A lone tryptophan, flanked by acidic side chains, marks one end of the binding site on this DinB-like domain-containing protein from a Chloroflexota bacterium. From there the largely helical surface runs past a methionine and across a patch of alanines and valines, with arginines at its rim.

The target sequence is: MMQTVDTILDKLDDTREQLLIAIEMLPDEALLEENAIGRFSLADVLAIQAAWEAELVTGLMHLDQGKQPERLLAALADPQTYHQQRYIENKDRSLDSIFNNYQQVRVQVEEWLEEFSEKALNDPQHYPFFKGKSLVKIMGEVTWEQEAQYVSPFSAFAQLWIDSHDAATMTAAAFMPLADLGTENK

The starting design, a 69-residue minibinder, is: NMVRYMIRKAFPGLGITEEQEEEIYNEVKRQLYGEDSEELKGDLDYDNMTFEQFIQVMTIVMELRDAAQ

Backbone model:
């Protein structure tokens, strides 16, 4: 599936917008609530996503230099360990700091993306150390594919939180138990 | 050095001299750590920065580029 810079930007924006819409009505206390998704708060998930995108940016910088992106490859080889390490590292950060990082690092992804030709982005053999995956496939796994997996759980938590804090229940709450969702499945 | 590479790529078109690169690099350090910090004496080492600090560095470099335009 051939991608251009413009189609990649659209994918990045579309899923990011869906995710942010899912939580836009939540107050800070809801975003910081522990164990909203598995062991994580929504804020924890956003901080971990920002860390993944920082790894992607440094990976893109190494690729632009003609180097193998060792940190990115290590993270991709064991994402469960990566998530746990970033959770520990970020658990005491303020929500404002987390959102600022989350927004700012995406700008860098979009900036560095433009340094790559369509061949470099799409040819699954262009970077042999990606073992049959194109650069755009790697980028998608770290960004829009990962965020797309969060949209439904974020929406479910947001609805549950709103329902539990809005005593006016016009219908029987169709309470759907939160799945035990960690970040174990990409 | 990853940060210096980032600086060189951020200022395209005309390129920058080694002296200009060093001035920008030191300004990035000052904005990250503050004017009187002991960390100003060392290099920015990506392997020893937190992801929060690295994202701040990337943001500062972009802001300096935008201010130069």

Every structure and outcome here comes from prediction, and none has been measured.

The binder lays helix 1 against the target's Met61 and Trp112, helix 3 across the alanine patch, and a loop beside the target's Thr58 and Arg71. Each candidate is built on and compared with the reference, the best design so far, which is initially the starting design.

The first candidate is Tyr46Trp + Glu63Met. In the binder's loop, Tyr46 rests against target Thr58 and Arg71 and hydrogen-bonds to the latter, while Glu63 in helix 3 has no steady partner. The pair is predicted to diminish binding. No reliable pose emerges, so contacts cannot tell us which replacement is responsible.

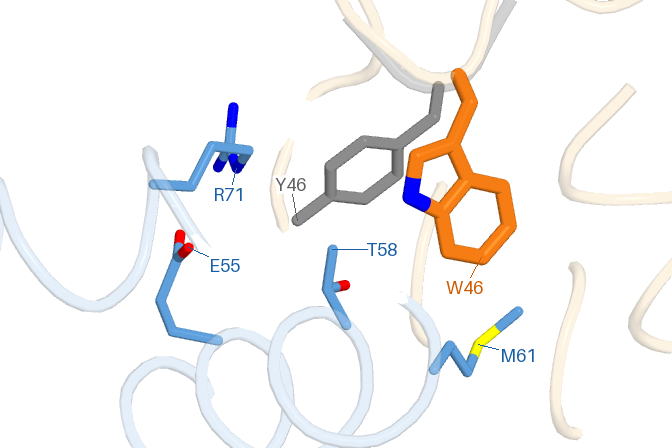
Tyr46Trp is shown with the old side chain gray, the new one orange, and target Glu55, Thr58, Met61 and Arg71 blue. In every panel, a dashed line is a polar contact in that particular model; the description keeps to bonds found in a majority of the models.

Tyr46Trp + Phe54Trp combines the same loop replacement with one in helix 3, where Phe54 touches target Thr58. This is predicted to boost binding greatly, and it becomes the reference. Trp46 hydrogen-bonds to target Thr58 and reaches Met61, while Trp54 spreads over target Ala54, Glu55, Thr58 and Arg71. The larger rings probably bury more surface, although neither is tested alone.

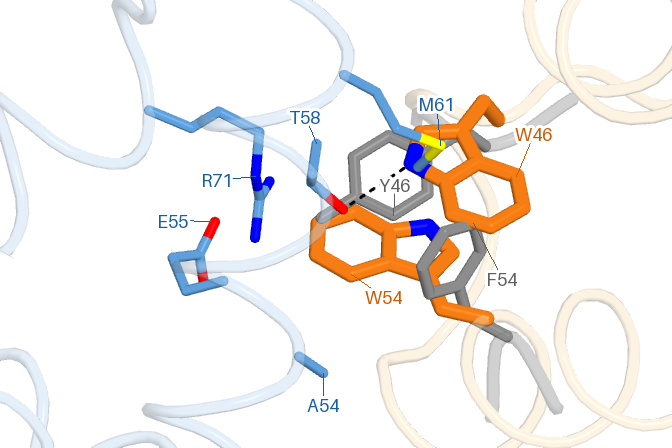
Phe54Trp and Tyr46Trp appear with target Ala54, Glu55, Thr58, Met61 and Arg71.

Next comes Tyr5Arg + Phe51Asp. Tyr5 in helix 1 lies among target Met61, Asp64, Gln65 and Trp112, hydrogen-bonding to Asp64, and Phe51 in helix 3 meets target Ala51, Arg86 and Asn90. Predicted binding diminishes sharply, and the binder can no longer be placed with confidence. Trading two interface rings for charges plausibly removes too much packing.

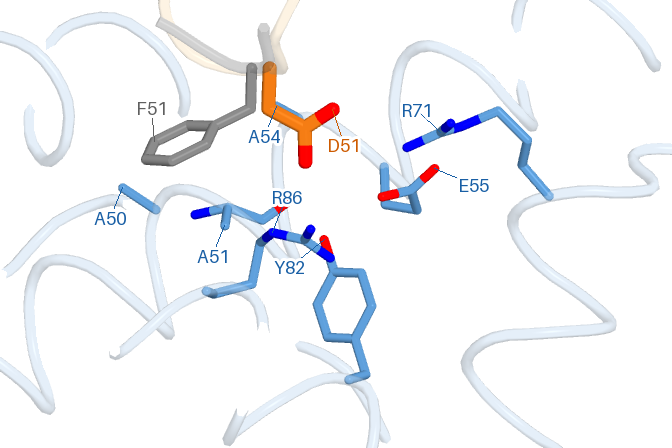
Phe51Asp is overlaid on the reference pose near target Ala51, Glu55 and Arg86.

Phe51Tyr + Glu52Arg alters that same phenylalanine and its neighbour, which forms a salt bridge with target Arg93. Binding is expected to diminish. Tyr51 gains hydrogen bonds to target Asn90 and Arg93, but Arg52 puts a positive charge beside that arginine, and the binder's Trp46 loses its hold on target Thr58 and Met61. Repulsion and the loosened loop may outweigh the new bonds.

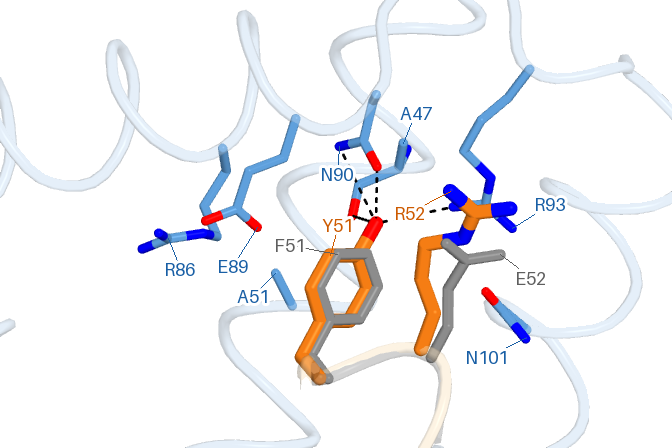
Phe51Tyr and Glu52Arg are drawn with target Ala51, Arg86, Asn90 and Arg93.

In Lys9Leu + Glu52Gln, the glutamate changes along with a helix 1 lysine that bridges target Asp64 and Glu115 and leans on Trp112. The result is predicted to diminish binding severely, leaving no dependable pose. Neither new side chain can form a salt bridge, and leaving the target's acidic pair without a countercharge is a likely cost.

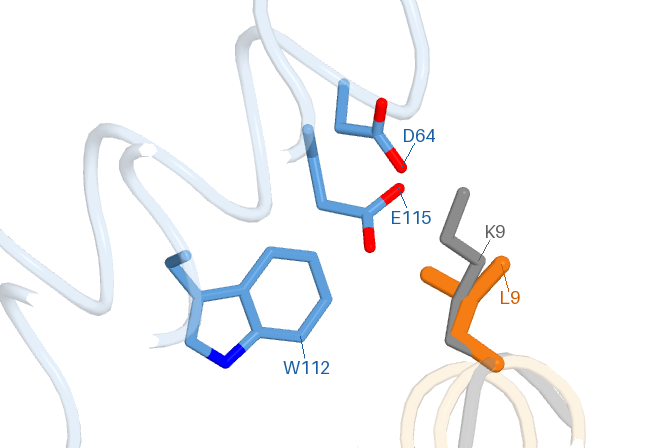
Lys9Leu is laid onto the reference pose beside target Asp64, Trp112 and Glu115.

Gln31Tyr + Trp54Arg + Gln56Arg replaces the tryptophan covering target Ala54, Glu55, Thr58 and Arg71, plus two glutamines, in helices 2 and 3, that lack steady target contacts. Together they are predicted to boost binding, and all three carry forward. Arg54 makes a salt bridge with target Glu55 and lies against Arg71 despite their like charges, while Tyr31 and Arg56 stay out of the interface. The bridge is an attractive explanation, but the binder's Thr50 and Phe51 also pick up contacts, with target Glu89 and Ala47 respectively.

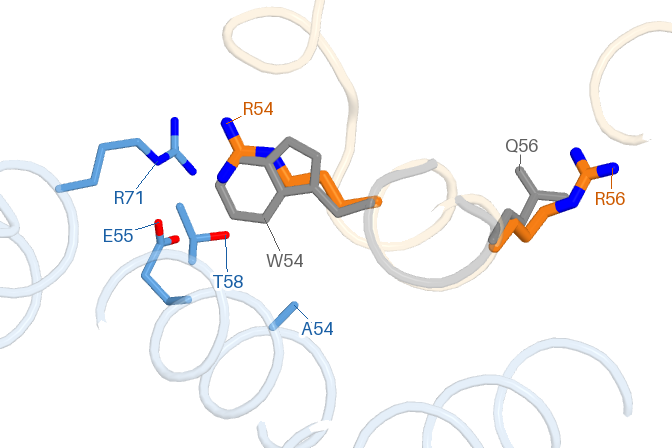
Trp54Arg and Gln56Arg are shown with target Ala54, Glu55, Thr58 and Arg71.

Glu52Gly + Met58Ile falls within helix 3, where Glu52 now touches target Arg93 and Asn101, and Met58 sits against target Ala54, Val57 and Gln108. Computed binding diminishes greatly, with no trustworthy complex to inspect. Glycine may loosen the helix, and branched isoleucine may fit poorly where flexible methionine lies.

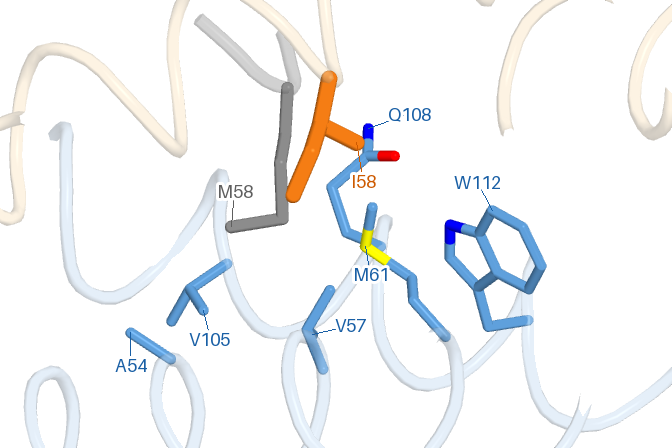
Met58Ile appears among target Ala54, Val57, Met61 and Gln108.

Thr50Gln + Arg54His + Arg65Gln changes three partners of target glutamates: loop residue Thr50 touches Glu89, and the two helix 3 arginines pair with Glu55 and Glu111. The combination is predicted to diminish binding. Gln50 and His54 only graze the target, and Gln65 finds no lasting contact, so the two lost salt bridges seem the likeliest cause.

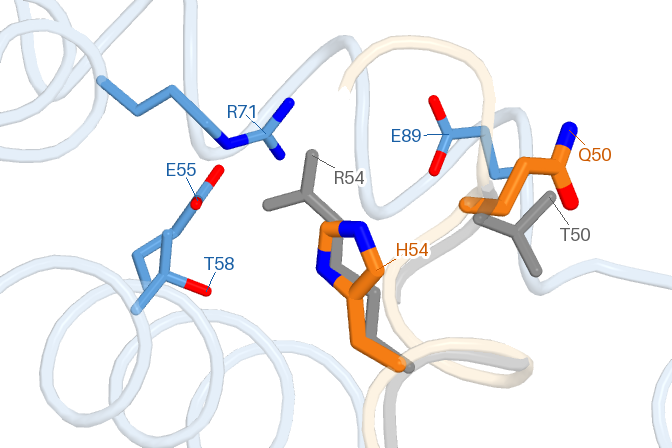
Arg54His and Thr50Gln are drawn with target Glu55, Thr58, Arg71 and Glu89.

With Asp47Glu + Ile55Trp, the outgoing residues are a loop aspartate that brushes target Arg71 and a helix 3 isoleucine nestled among target Ala50, Ala54, Asn101, Gln104 and Val105. Binding is predicted to diminish steeply. No convincing pose remains, perhaps because an indole is too bulky for the space the isoleucine fills.

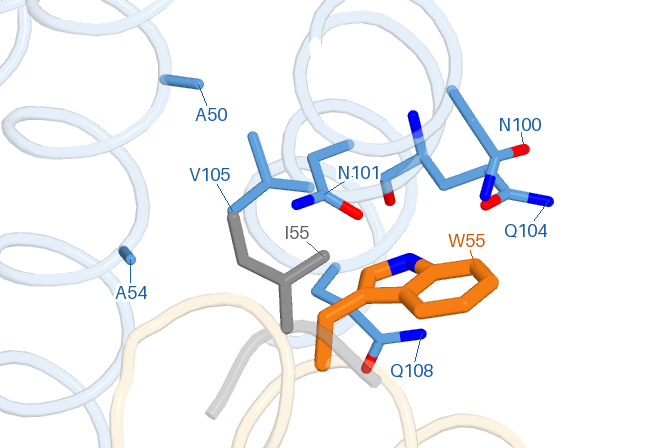
Ile55Trp is shown among target Ala50, Ala54, Asn101, Gln104 and Val105.

Glu52Asp + Gln53Glu shortens the acid beside target Arg93 and Asn101 and charges a helix 3 neighbour with no steady contact. Predicted binding is essentially unchanged, and the reference stays. Asp52 forms a salt bridge with target Arg93 and a hydrogen bond to Asn101, while Glu53 remains unengaged. Such polar contacts may do little more than repay the cost of displacing water.

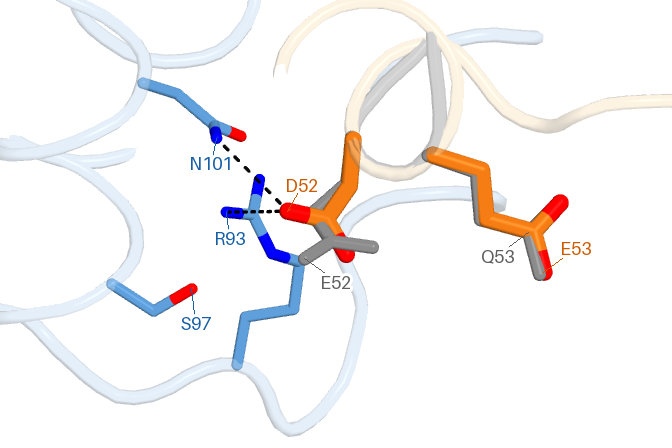
Glu52Asp and Gln53Glu appear with target Arg93, Ser97 and Asn101.

Met6Ile + Phe51Val + Arg65Lys spans the interface. Met6 in helix 1 touches target Met61, Phe51 now contacts target Ala47, Ala51, Arg86, Glu89 and Asn90, and Arg65 pairs with target Glu111. These replacements are expected to diminish binding. Ile6 keeps its partner, but Val51 retains only the packing against target Ala51 and a backbone hydrogen bond to Glu89, and Lys65 makes no bridge. Either loss could account for the result.

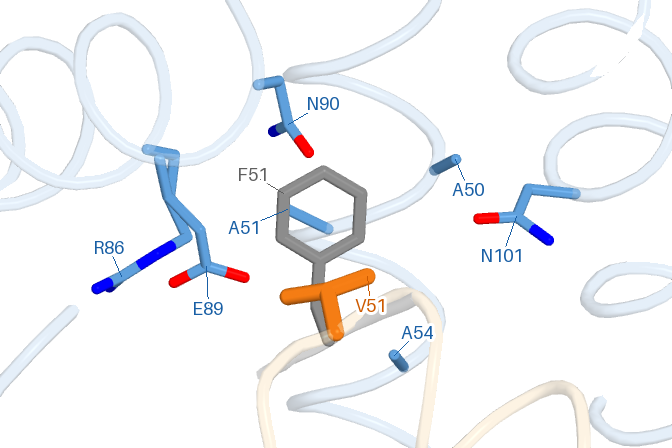
Phe51Val is drawn with target Ala51, Arg86, Glu89 and Asn90.

Lys9Arg + Glu52Gly revisits the lysine between target Asp64 and Glu115 and the glutamate against target Arg93 and Asn101. Modelled binding diminishes. Arg9 preserves both salt bridges, whereas Gly52 scarcely reaches its partners, and the binder's Arg54 slips off target Arg71. This points tentatively to the glycine.

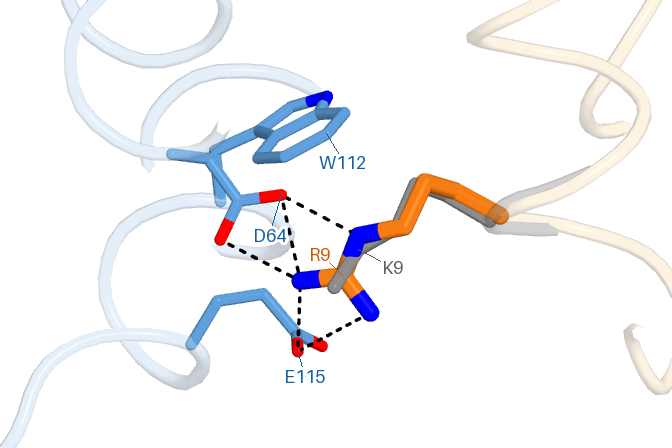
Lys9Arg is shown beside target Asp64, Trp112 and Glu115.

Met6Tyr + Asp47Gly exchanges the methionine on target Met61 and the loop aspartate at the edge of target Arg71. The prediction is that it diminishes binding. Tyr6 adds contact with target Trp112 and a hydrogen bond to Gln108, but the binder's Trp46 and Phe51 each trade some contacts for others. A more flexible loop could be involved, though the contacts give no clear explanation.

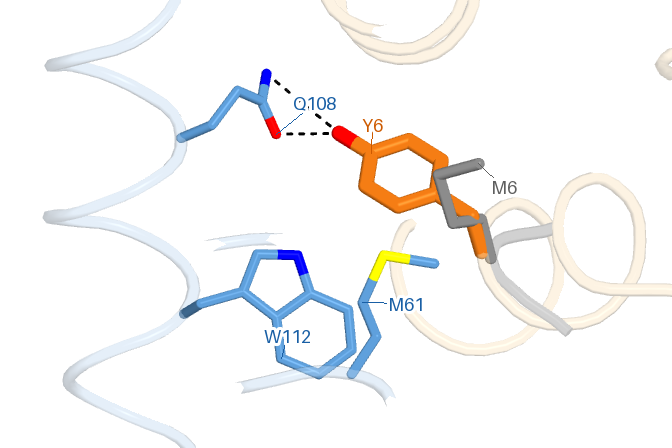
Met6Tyr appears with target Met61, Gln108 and Trp112.

Arg54Trp + Thr59Asn returns tryptophan to the position paired with target Glu55 and replaces a helix 3 threonine touching target Gln104. This is predicted to diminish binding drastically, and the pose becomes uncertain. Since Trp54 sits well in an earlier reference, its bulk alone is an unlikely cause. The lost bridge may be compounded by asparagine, which is a poor helix former.

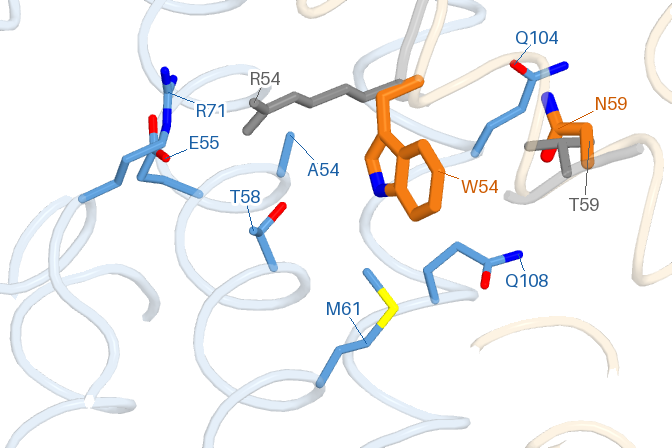
Arg54Trp and Thr59Asn are overlaid on the reference pose with target Glu55, Thr58, Arg71 and Gln104.

Pro12Lys + Glu52Pro removes a helix 1 proline with no steady target contact and puts one where the glutamate meets target Arg93 and Asn101. The pair is predicted to boost binding and gives the new reference. Lys12 stays clear of the target, Pro52 rests on target Arg93, and the binder's Trp46 regains its hydrogen bond to target Thr58. Proline often suits the first turn of a helix, so it may steady helix 3, although either replacement could contribute.

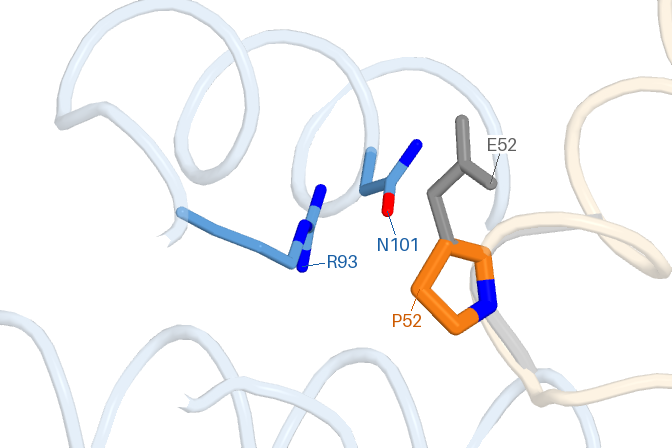
Glu52Pro is drawn beside target Arg93 and Asn101.

Pro52Asp + Arg54Pro replaces that proline on target Arg93, along with the arginine that now engages target Glu55, Thr58 and Arg71. Binding is computed to diminish. Asp52 makes only glancing contact and Pro54 none that lasts, though the binder's Asp47 gains a salt bridge with target Arg71. Losing the arginine probably matters, and proline farther into the helix may strain it.

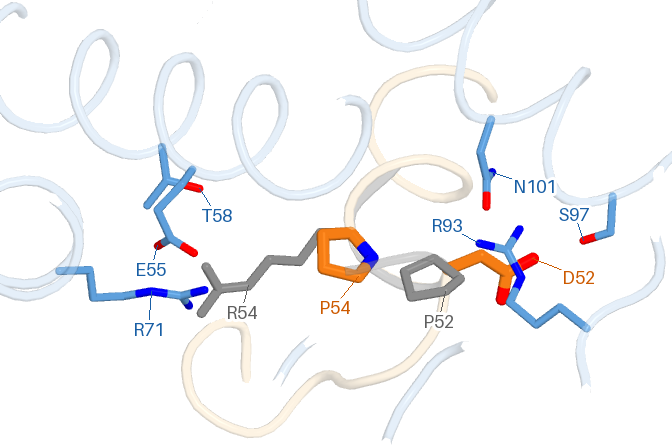
Pro52Asp and Arg54Pro are shown with target Glu55, Thr58, Arg71 and Arg93.

Tyr5Leu + Lys12Ile lies in helix 1, where Tyr5 hydrogen-bonds to target Asp64 and touches Gln65 and Trp112, and Lys12 has no partner. It is predicted to diminish binding greatly. Leu5 reaches only target Gln65 and Ile12 remains outside the interface, which suggests that the tyrosine's contacts are the main loss.

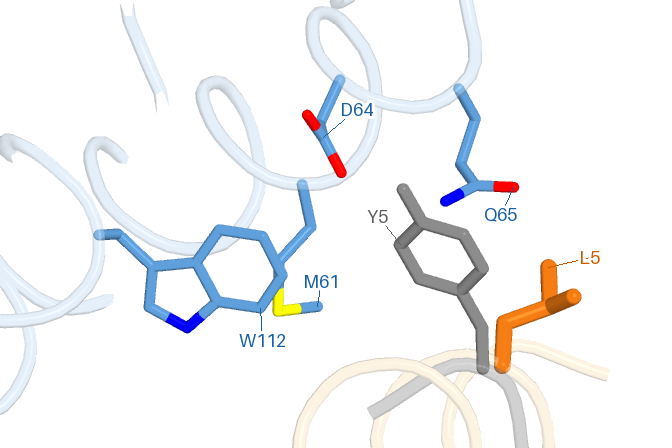
Tyr5Leu appears with target Met61, Asp64, Gln65 and Trp112.

Tyr5Phe + Phe51Lys removes the hydroxyl that bonds to target Asp64 and replaces the ring lying on target Ala47, Ala50, Ala51, Arg86, Glu89 and Asn90. Predicted binding diminishes sharply, and the binder shifts on the target. Phe5 keeps the ring contacts without the hydrogen bond. Lys51 finds a salt bridge with target Glu55 but comes close to Arg71 and Arg86. Lost packing and repulsion are plausible causes, though the missing hydroxyl may also count.

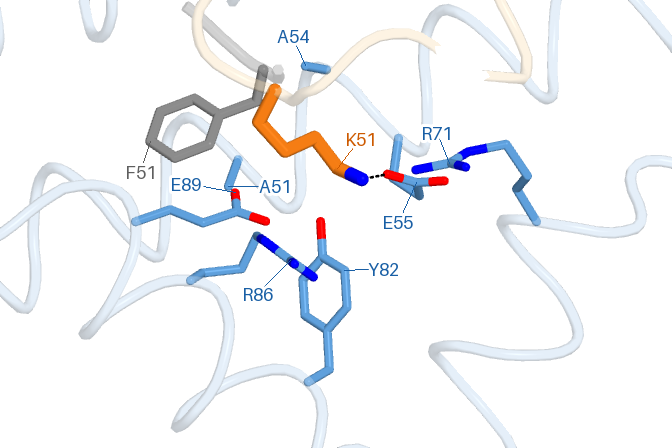
Phe51Lys is drawn with target Ala51, Glu55, Arg71 and Arg86.

The best design overall carries Pro12Lys + Gln31Tyr + Tyr46Trp + Glu52Pro + Phe54Arg + Gln56Arg, which together are predicted to boost binding greatly over the start, with a confidently modelled interface.

Its sequence is: NMVRYMIRKAFKGLGITEEQEEEIYNEVKRYLYGEDSEELKGDLDWDNMTFPQRIRVMTIVMELRDAAQ

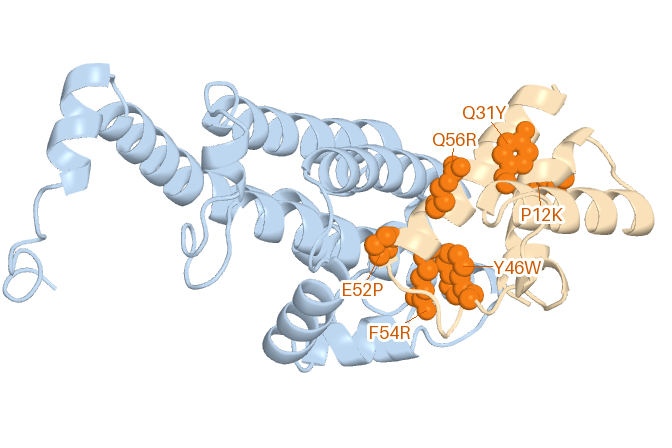
The whole final complex has the target in pale blue and the binder in pale orange, with side chains that differ from the start as orange spheres.

Against this target, the predictions favor a binder whose helix 1 offers tyrosine at position 5, for packing on target Trp112 and bonding to Asp64, and a positive side chain at 9, between target Asp64 and Glu115. Methionines at 2 and 6 cover target Met61, joined by a loop tryptophan at 46 that also bonds to target Thr58.

Along helix 3, they favor phenylalanine at 51, isoleucine at 55 and methionine at 58 over the target's alanines and valines, proline at 52 against target Arg93, and arginines at 54 and 65 for target Glu55 and Glu111. Because the replacements come in groups, each preference is an inference. On that basis, the things to avoid are small or charged side chains at 51, losing the ring at 5, extra bulk at 55, glycine or a positive charge at 52, and neutral residues where the binder meets the target's Asp64, Glu115, Glu55 and Glu111 with salt bridges.